A nanobody against bacterial holo-[acyl-carrier-protein] synthase

The starting design is a 116-residue nanobody that sits against a largely helical face of bacterial holo-[acyl-carrier-protein] synthase. All structures and effects on binding here are computed predictions, not measurements.

Target sequence: MIAGIGTDIVEVDRVASKLQKGDDFLKHVFSEEEIAYCSRQKNPAIHYAARWAVKEAYLKAAGVDFIGNHKLSCIGIKNELNGKPFIVLSGREADLFEQRQYKCIHVSISHTTQYAVAYVVIESER

Starting nanobody: QVQLQESGGGLVQPGGSLRLSCAASGDISTIYFMGWYRQSPGKQRELVATIFRDGDTEHVYSVKGRFTISRENAKNAWYLQMNSLKPEDTGVYYCHAFLSGFDESWGQGTQVTVSS

In silico complex, binder last:
């Protein structure tokens, strides 16, 4: 059963500009692993924007009341060997996912040089 | 949209204390976390402390043990208690909120001056 669906789109330039100005807060949004991965890429801002879009899409799919109760750095993304993205939850976010009796998470990501978009579907057994 | 209003700045002698307040209004459900930044003359704005809705806090090394950020959810306000103030703490202090849409809101700034 589909428990929720979420989508988010973000301007790459908006992310790029804040990365230049507000480095100190990046660790509140992105894990150390995400920062290391995104910073190694040819155009880091696209990869940061994609991960941001995933985090917001996940929270929308989960139907949360107060986004500030959630740890953004604990909502992560990794890639399978074939490049397919998947969401990895850690810490408090993993606990909340289990408490809600969710089964699995699906994610799809697309981007241009200007925008990143993510779609998230959460399934539950009911 | 989130609007932030600071208060509590002023002139104080070294070793003294001040308490800064920031009140938030508007779409407060879109706030991920809040904090205080400061800007010394001729320098870039720097993070001082961050607080999350669950009460977790982080402070930079230069203020750790002297400054305490706190939050009052019922009033949509957060505070910076500044103790043992030093001349290097002089600057304009801005409250800050990080928002959905990878966005942020800033207050107008309040002056803190530490001098004998």
């Amino acid at each position: 059963m589909i428990a929720g669906i979420g989508t988010d789109i973000v301007e790459v330039d908006r992310v790029a500009s804040k990365l230049q100005k507000g480095d100190d807060f990046l660790k509140h949004v992105f894990s150390e692993e995400e920062i290391a991965y995104c910073s190694r890429q040819k155009n880091p801002a696209i990869h940061y924007a994609a991960r941001w879009a995933v985090k917001e899409a996940y929270l929308k799919a989960a139907g949360v009341d107060f986004i500030g109760n959630h740890k953004l750095s604990c909502i992560g993304i990794k890639n399978e060997l074939n490049g397919k993205p998947f969401i990895v939850l850690s810490g408090r976010e993993a606990d909340l996912f289990e408490q809600r009796q969710y089964k699995c998470i699906h994610v799809s990501i697309s981007h241009t040089t200007q925008y990143a978009v993510a779609y998230v579907v959460i399934e539950s057994e009911r | 949209q989130v609007q932030l209003q600071e208060s509590g700045g002023g002139l104080v002698q070294p070793g003294g204390s001040l308490r800064l307040s920031c009140a938030a209004s508007g779409d407060i459900s879109t706030i991920y976390f809040m904090g205080w930044y400061r800007q010394s003359p001729g320098k870039q704005r720097e993070l001082v402390a961050t607080i999350f809705r669950d009460g977790d806090t982080e402070h930079v090394y230069s203020v750790k043990g002297r400054f305490t950020i706190s939050r009052e959810n019922a009033k949509n306000a957060w505070y910076l208690q500044m103790n043992s103030l030093k001349p290097e703490d002089t600057g304009v202090y801005y409250c800050h909120a990080f928002l959905s849409g990878f966005d942020e809101s800033w207050g107008q700034g309040t002056q803190v001056t530490v001098s004998s």

Numbering is sequential along each chain, not by an antibody scheme. In CDR1, Tyr32 lies against target Trp52, Leu59, Ile67 and Leu72, and Phe33 against target Phe25, His28 and Val29. CDR2 meets target His28 and forms salt bridges to target Lys71 and Arg92. CDR3 places Phe98 and Phe102 against target Trp52 and nearby side chains. Each variant is compared with the parent sequence, meaning the best design so far.

1. Phe102Ile is predicted to bind worse than the parent sequence. The CDR3 phenylalanine contacts target Arg14, Val15, Lys18, Phe30 and Trp52. Isoleucine keeps much of this and adds a backbone hydrogen bond to target Arg14, but no longer reaches target Phe30. A shorter, branched side chain probably fills the site less well.

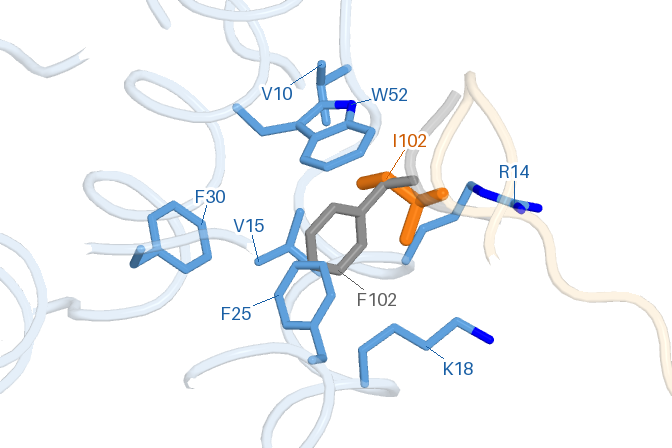
Phe102Ile near target Arg14, Val15, Lys18, Phe30 and Trp52, with the old side chain gray, the new one orange and target residues blue. Each close-up shows one of several predicted models, with close polar atoms joined by dashes; the discussion ignores those that don't recur across predictions.

2. The Glu104Tyr variant is expected to bind about as well as the parent sequence. This CDR3 glutamate rests on target Lys18, and tyrosine extends the contact to target Lys21 and Phe25. The salt bridges from binder Asp54 to target Lys71 and binder Asp103 to target Arg14 disappear, perhaps offsetting the gain.

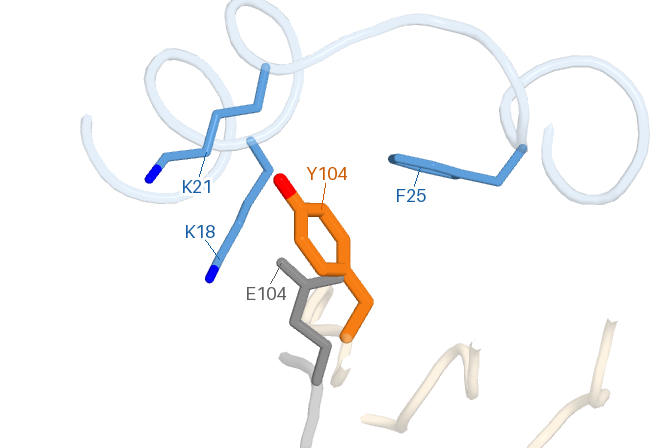
Glu104Tyr with target Lys18, Lys21 and Phe25.

3. Phe33Ser presumably makes the binder far inferior to the parent sequence. The ring covers target Phe25, His28 and Val29, whereas serine makes no lasting contact, and neighbouring binder Tyr32 loses target Leu59. A small polar group likely leaves this mostly nonpolar patch uncovered.

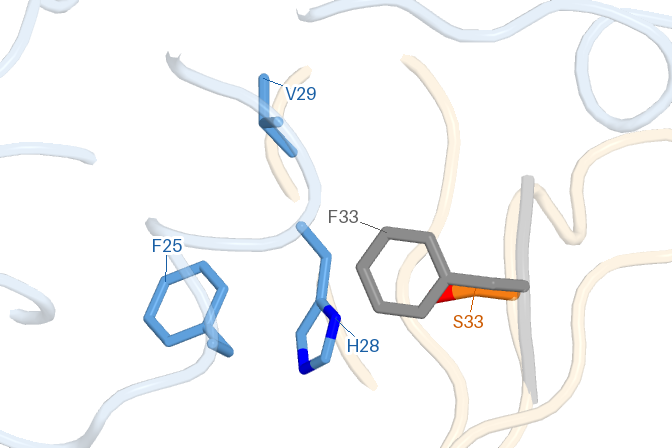
Phe33Ser with target Phe25, His28 and Val29.

4. With Tyr32Gln, predicted binding is much weaker. Tyrosine nestles among target Trp52, Leu59, Ile67 and Leu72, hydrophobic surroundings that would suit a flexible amide poorly. That remains an inference, because the variant cannot be placed reliably on the target.

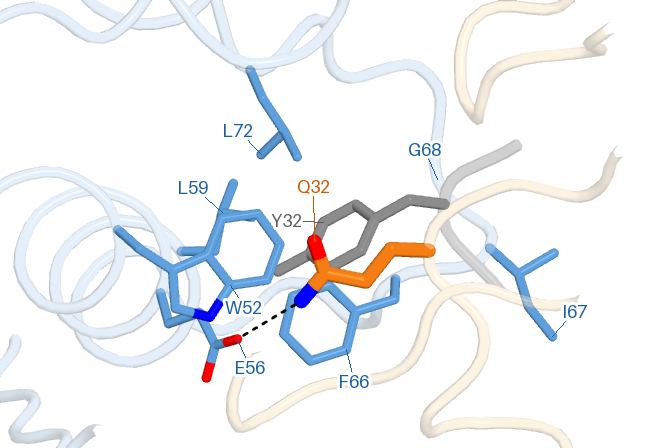
Tyr32Gln with target Trp52, Leu59, Ile67 and Leu72.

5. One would expect Phe52Leu + Gly101Ser to bind about as tightly as the parent sequence. In CDR2, leucine gives up the ring's contact with target His28 and only grazes target Arg92. In CDR3, serine retains the backbone hydrogen bond to target Glu56. Binder Ser29 gains target Phe66, while binder Asp54 loses its bridge to target Lys71. The pair is tolerated, but the individual effects cannot be separated.

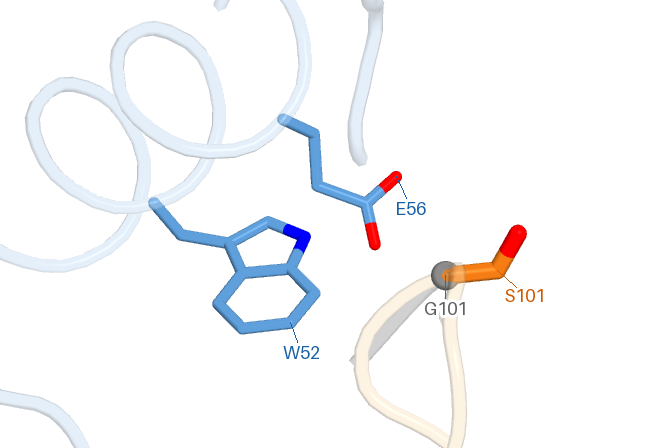
Gly101Ser with target Trp52 and Glu56.

6. For Phe102Tyr, the prediction is far worse binding. Only a hydroxyl is added, yet no dependable binding geometry emerges. Possibly the site formed by target Val15, Phe30 and Trp52 has no room or partner for it. Together with the isoleucine variant, this suggests a close fit to phenylalanine.

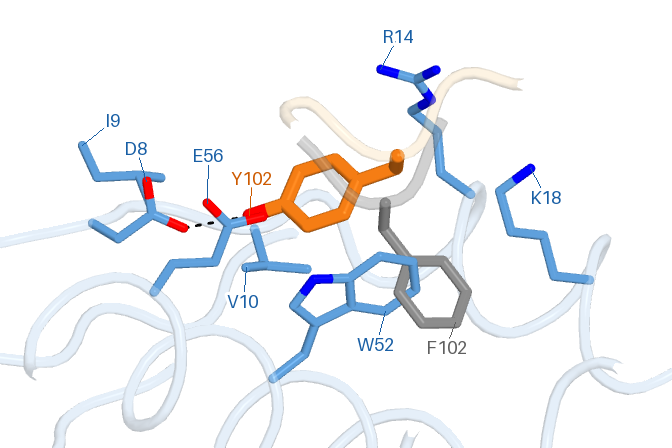
Phe102Tyr with target Val10, Arg14, Lys18, Trp52 and Glu56.

7. Next to the parent sequence, Phe33Ile is modelled to bind worse. Isoleucine loses target Phe25 and merely brushes target His28 and Val29, while binder Tyr32, Leu47 and Thr50 also shed contacts. The penalty is smaller than with serine, suggesting that hydrophobicity helps but cannot replace the ring's reach.

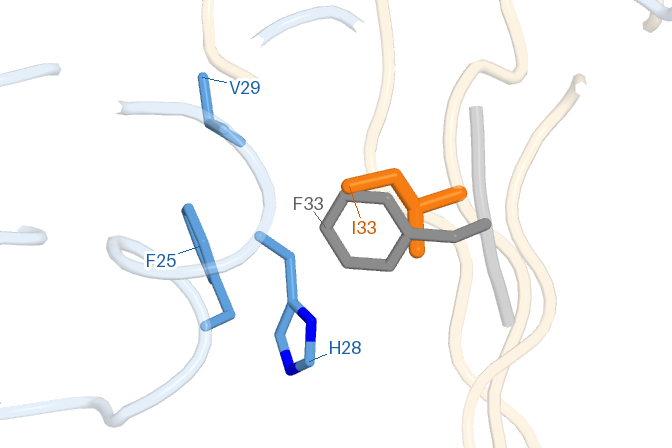
Phe33Ile with target Phe25, His28 and Val29.

8. Glu104Gly is predicted to leave the binder far inferior. It removes the side chain that rests on target Lys18, and the complex becomes too uncertain to interpret. Since tyrosine is tolerated, charge alone is an unlikely explanation. Lost packing or a more flexible CDR3 could be responsible.

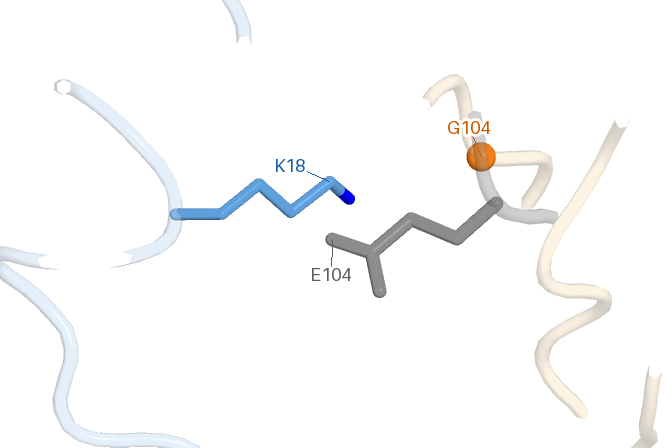
Glu104Gly with target Lys18.

9. Glu58Leu is likely on par with the parent sequence. The CDR2 glutamate only skims target Lys27 and His28, and leucine settles against the histidine. Binder Ser29 gains contact with target Phe66 and a backbone hydrogen bond to target Ile67, and binder Arg53 bonds to target Asn69. These additions bring no clear predicted benefit.

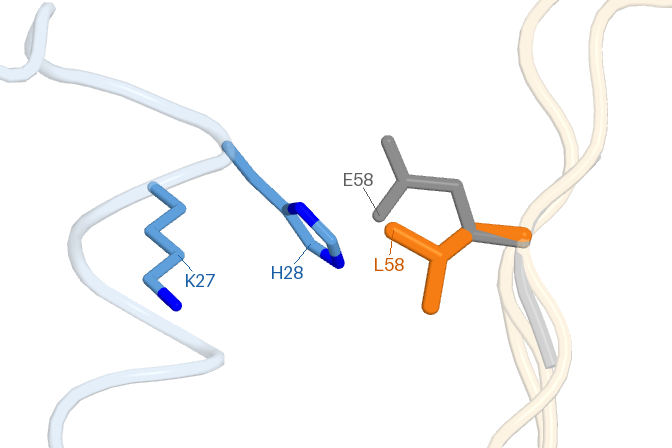
Glu58Leu with target Lys27 and His28.

10. One would expect Thr30Arg + Ser100Pro to bind more tightly, and this variant becomes the parent sequence. In CDR1, arginine hardly reaches target Ile67, much like the threonine. In CDR3, proline presses against target Ile67 where serine made only glancing contacts, and it may also stiffen the loop. The Ser29 and Arg53 contacts seen with Glu58Leu reappear, so they probably do not explain the gain alone. Neither substitution can be credited separately.

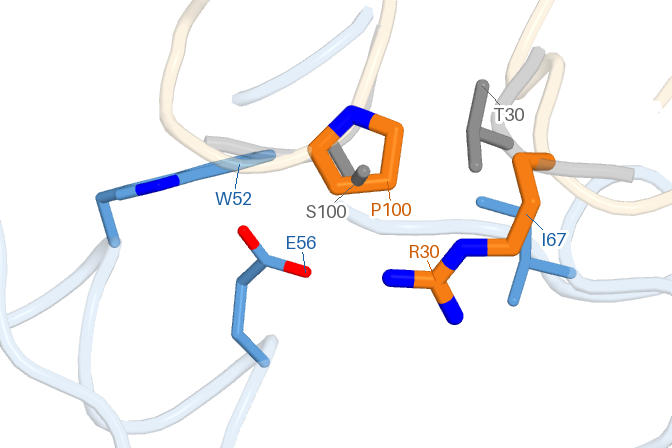
Thr30Arg + Ser100Pro with target Trp52, Glu56 and Ile67.

11. Pro100Ser + Glu104Phe gives weaker predicted binding than the new parent sequence. Serine loses the contact with target Ile67. Phenylalanine lies against target Lys18, Lys21 and Phe25, removing a like charge near target Asp23 but also the salt bridge Glu104 now makes to target Lys18. The CDR1 backbone hydrogen bonds to target Ile67 and Gly68 vanish too. Given the earlier tolerance of Tyr104, losing proline is a plausible cause, though it is not isolated.

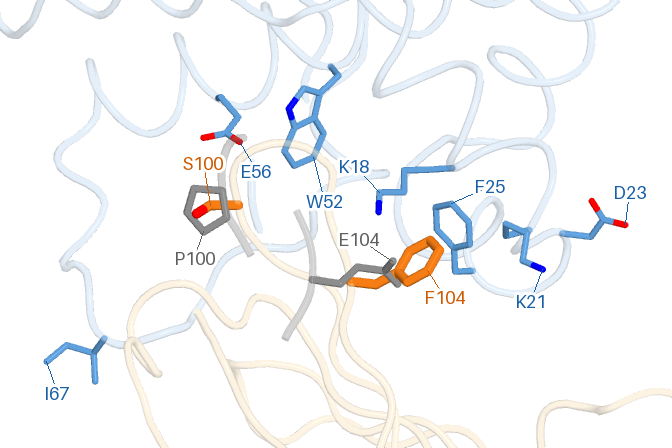
Pro100Ser + Glu104Phe with target Lys18, Lys21, Asp23, Phe25 and Ile67.

12. The Phe52Glu variant is expected to bind worse. Glutamate trades ring packing on target His28 for a hydrogen bond to it, and binder Arg53 loses target Phe66. With leucine tolerated in the earlier pair, this position seems to prefer a nonpolar side chain to an acid, despite nearby target Lys71.

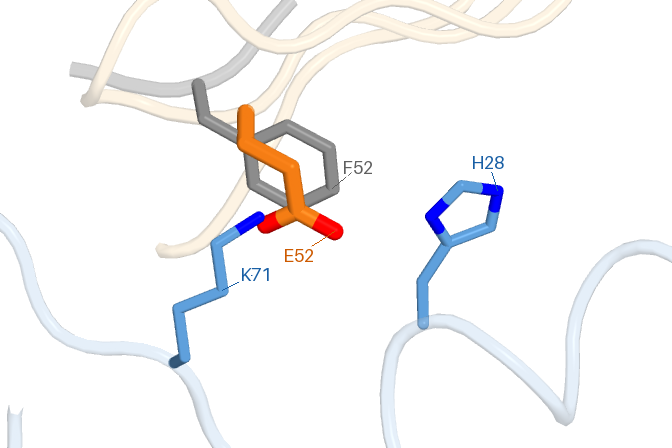
Phe52Glu with target His28 and Lys71.

13. Phe52Trp presumably makes a superior binder, and it is carried forward. The indole keeps target His28 and also reaches target Lys71, against which binder Asp56 now packs as well. The broader ring likely helps by spanning both the histidine and the lysine side chain.

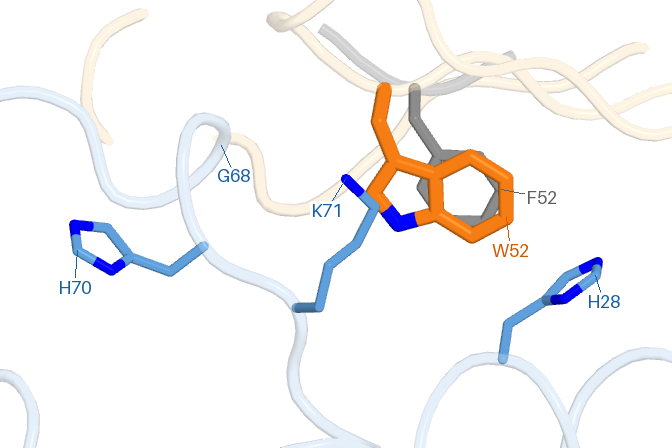
Phe52Trp with target His28, Gly68, His70 and Lys71.

14. For Asp56Glu, predicted binding is about unchanged, so the parent sequence stays. The longer CDR2 acid keeps the salt bridge to target Lys71 but loses the packing against it. Either length appears able to serve this flexible partner.

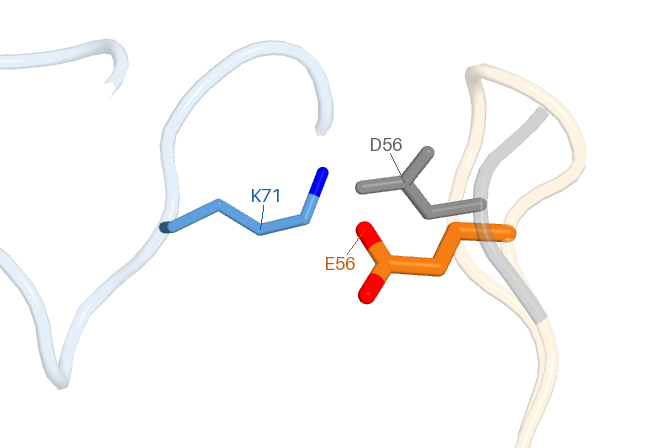
Asp56Glu with target Lys71.

15. One would expect Glu58Trp to bind more tightly, and it joins the parent sequence. Glutamate by now rests on target His28, and tryptophan covers both that residue and target Asp24. Framework Tyr37 of the binder also gains a hydrogen bond to target Lys21. Leucine removed the same charge without benefit in an earlier background, so the larger ring surface is the likelier explanation.

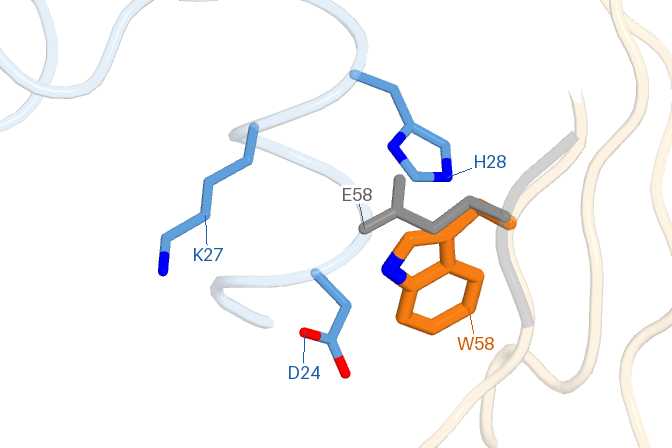
Glu58Trp with target Asp24, Lys27 and His28.

16. With Phe33His + Asp56Asn, the prediction is far worse binding. Histidine loses target Phe25 and Val29 and scarcely meets target His28. Asparagine has no persistent contact, and both binder salt bridges to target Lys71, from positions 54 and 56, are gone. The other losses at position 33 make the smaller, polar ring a suspect, but the missing charge may contribute.

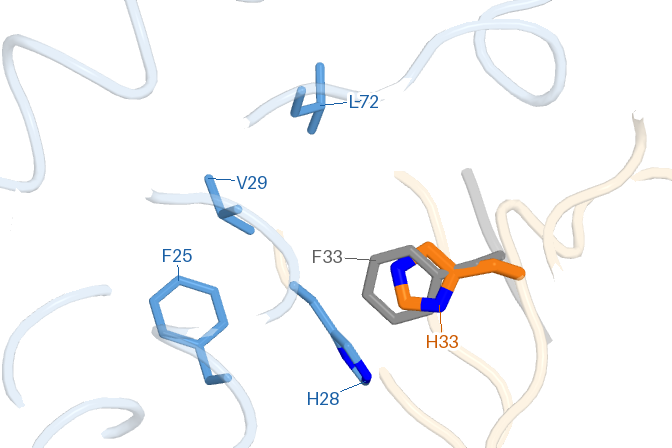
Phe33His with target Phe25, His28, Val29 and Leu72.

The best design overall carries Thr30Arg + Phe52Trp + Glu58Trp + Ser100Pro. It is predicted to bind far better than the starting nanobody, with a confidently modelled interface.

Final sequence: QVQLQESGGGLVQPGGSLRLSCAASGDISRIYFMGWYRQSPGKQRELVATIWRDGDTWHVYSVKGRFTISRENAKNAWYLQMNSLKPEDTGVYYCHAFLPGFDESWGQGTQVTVSS

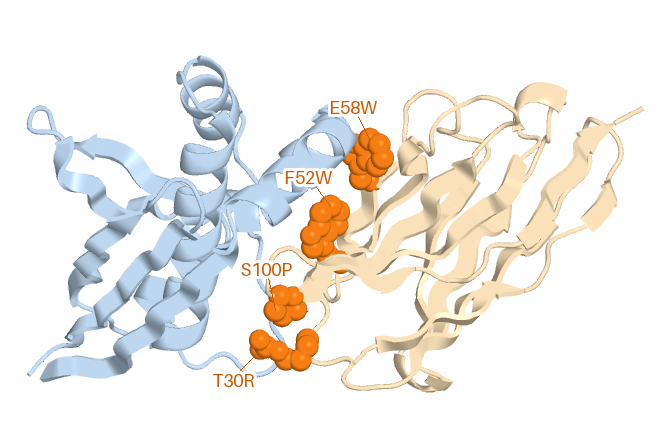
The final complex, with the target pale blue, the binder pale orange and side chains that differ from the start as orange spheres.

For this target, the predictions favor an aromatic core on the binder: Tyr32 among target Trp52, Leu59, Ile67 and Leu72, Phe33 over target Phe25, His28 and Val29, and Phe102 against target Val15, Lys18, Phe30 and Trp52. Binder Phe98 contacts the same surface but is never varied. Around target His28 they favor broad rings, with tryptophans at binder positions 52 and 58 extending to target Lys71 and Asp24. Binder Arg30 and Pro100, both against target Ile67 in the final model, are supported as a pair. Either acid at binder position 56 serves target Lys71, and position 104 accepts glutamate or tyrosine beside target Lys18 and Lys21.

The predictions argue against smaller or more polar replacements at binder positions 32, 33 and 102, even a single added hydroxyl at 102, and against glutamate at 52 or glycine at 104.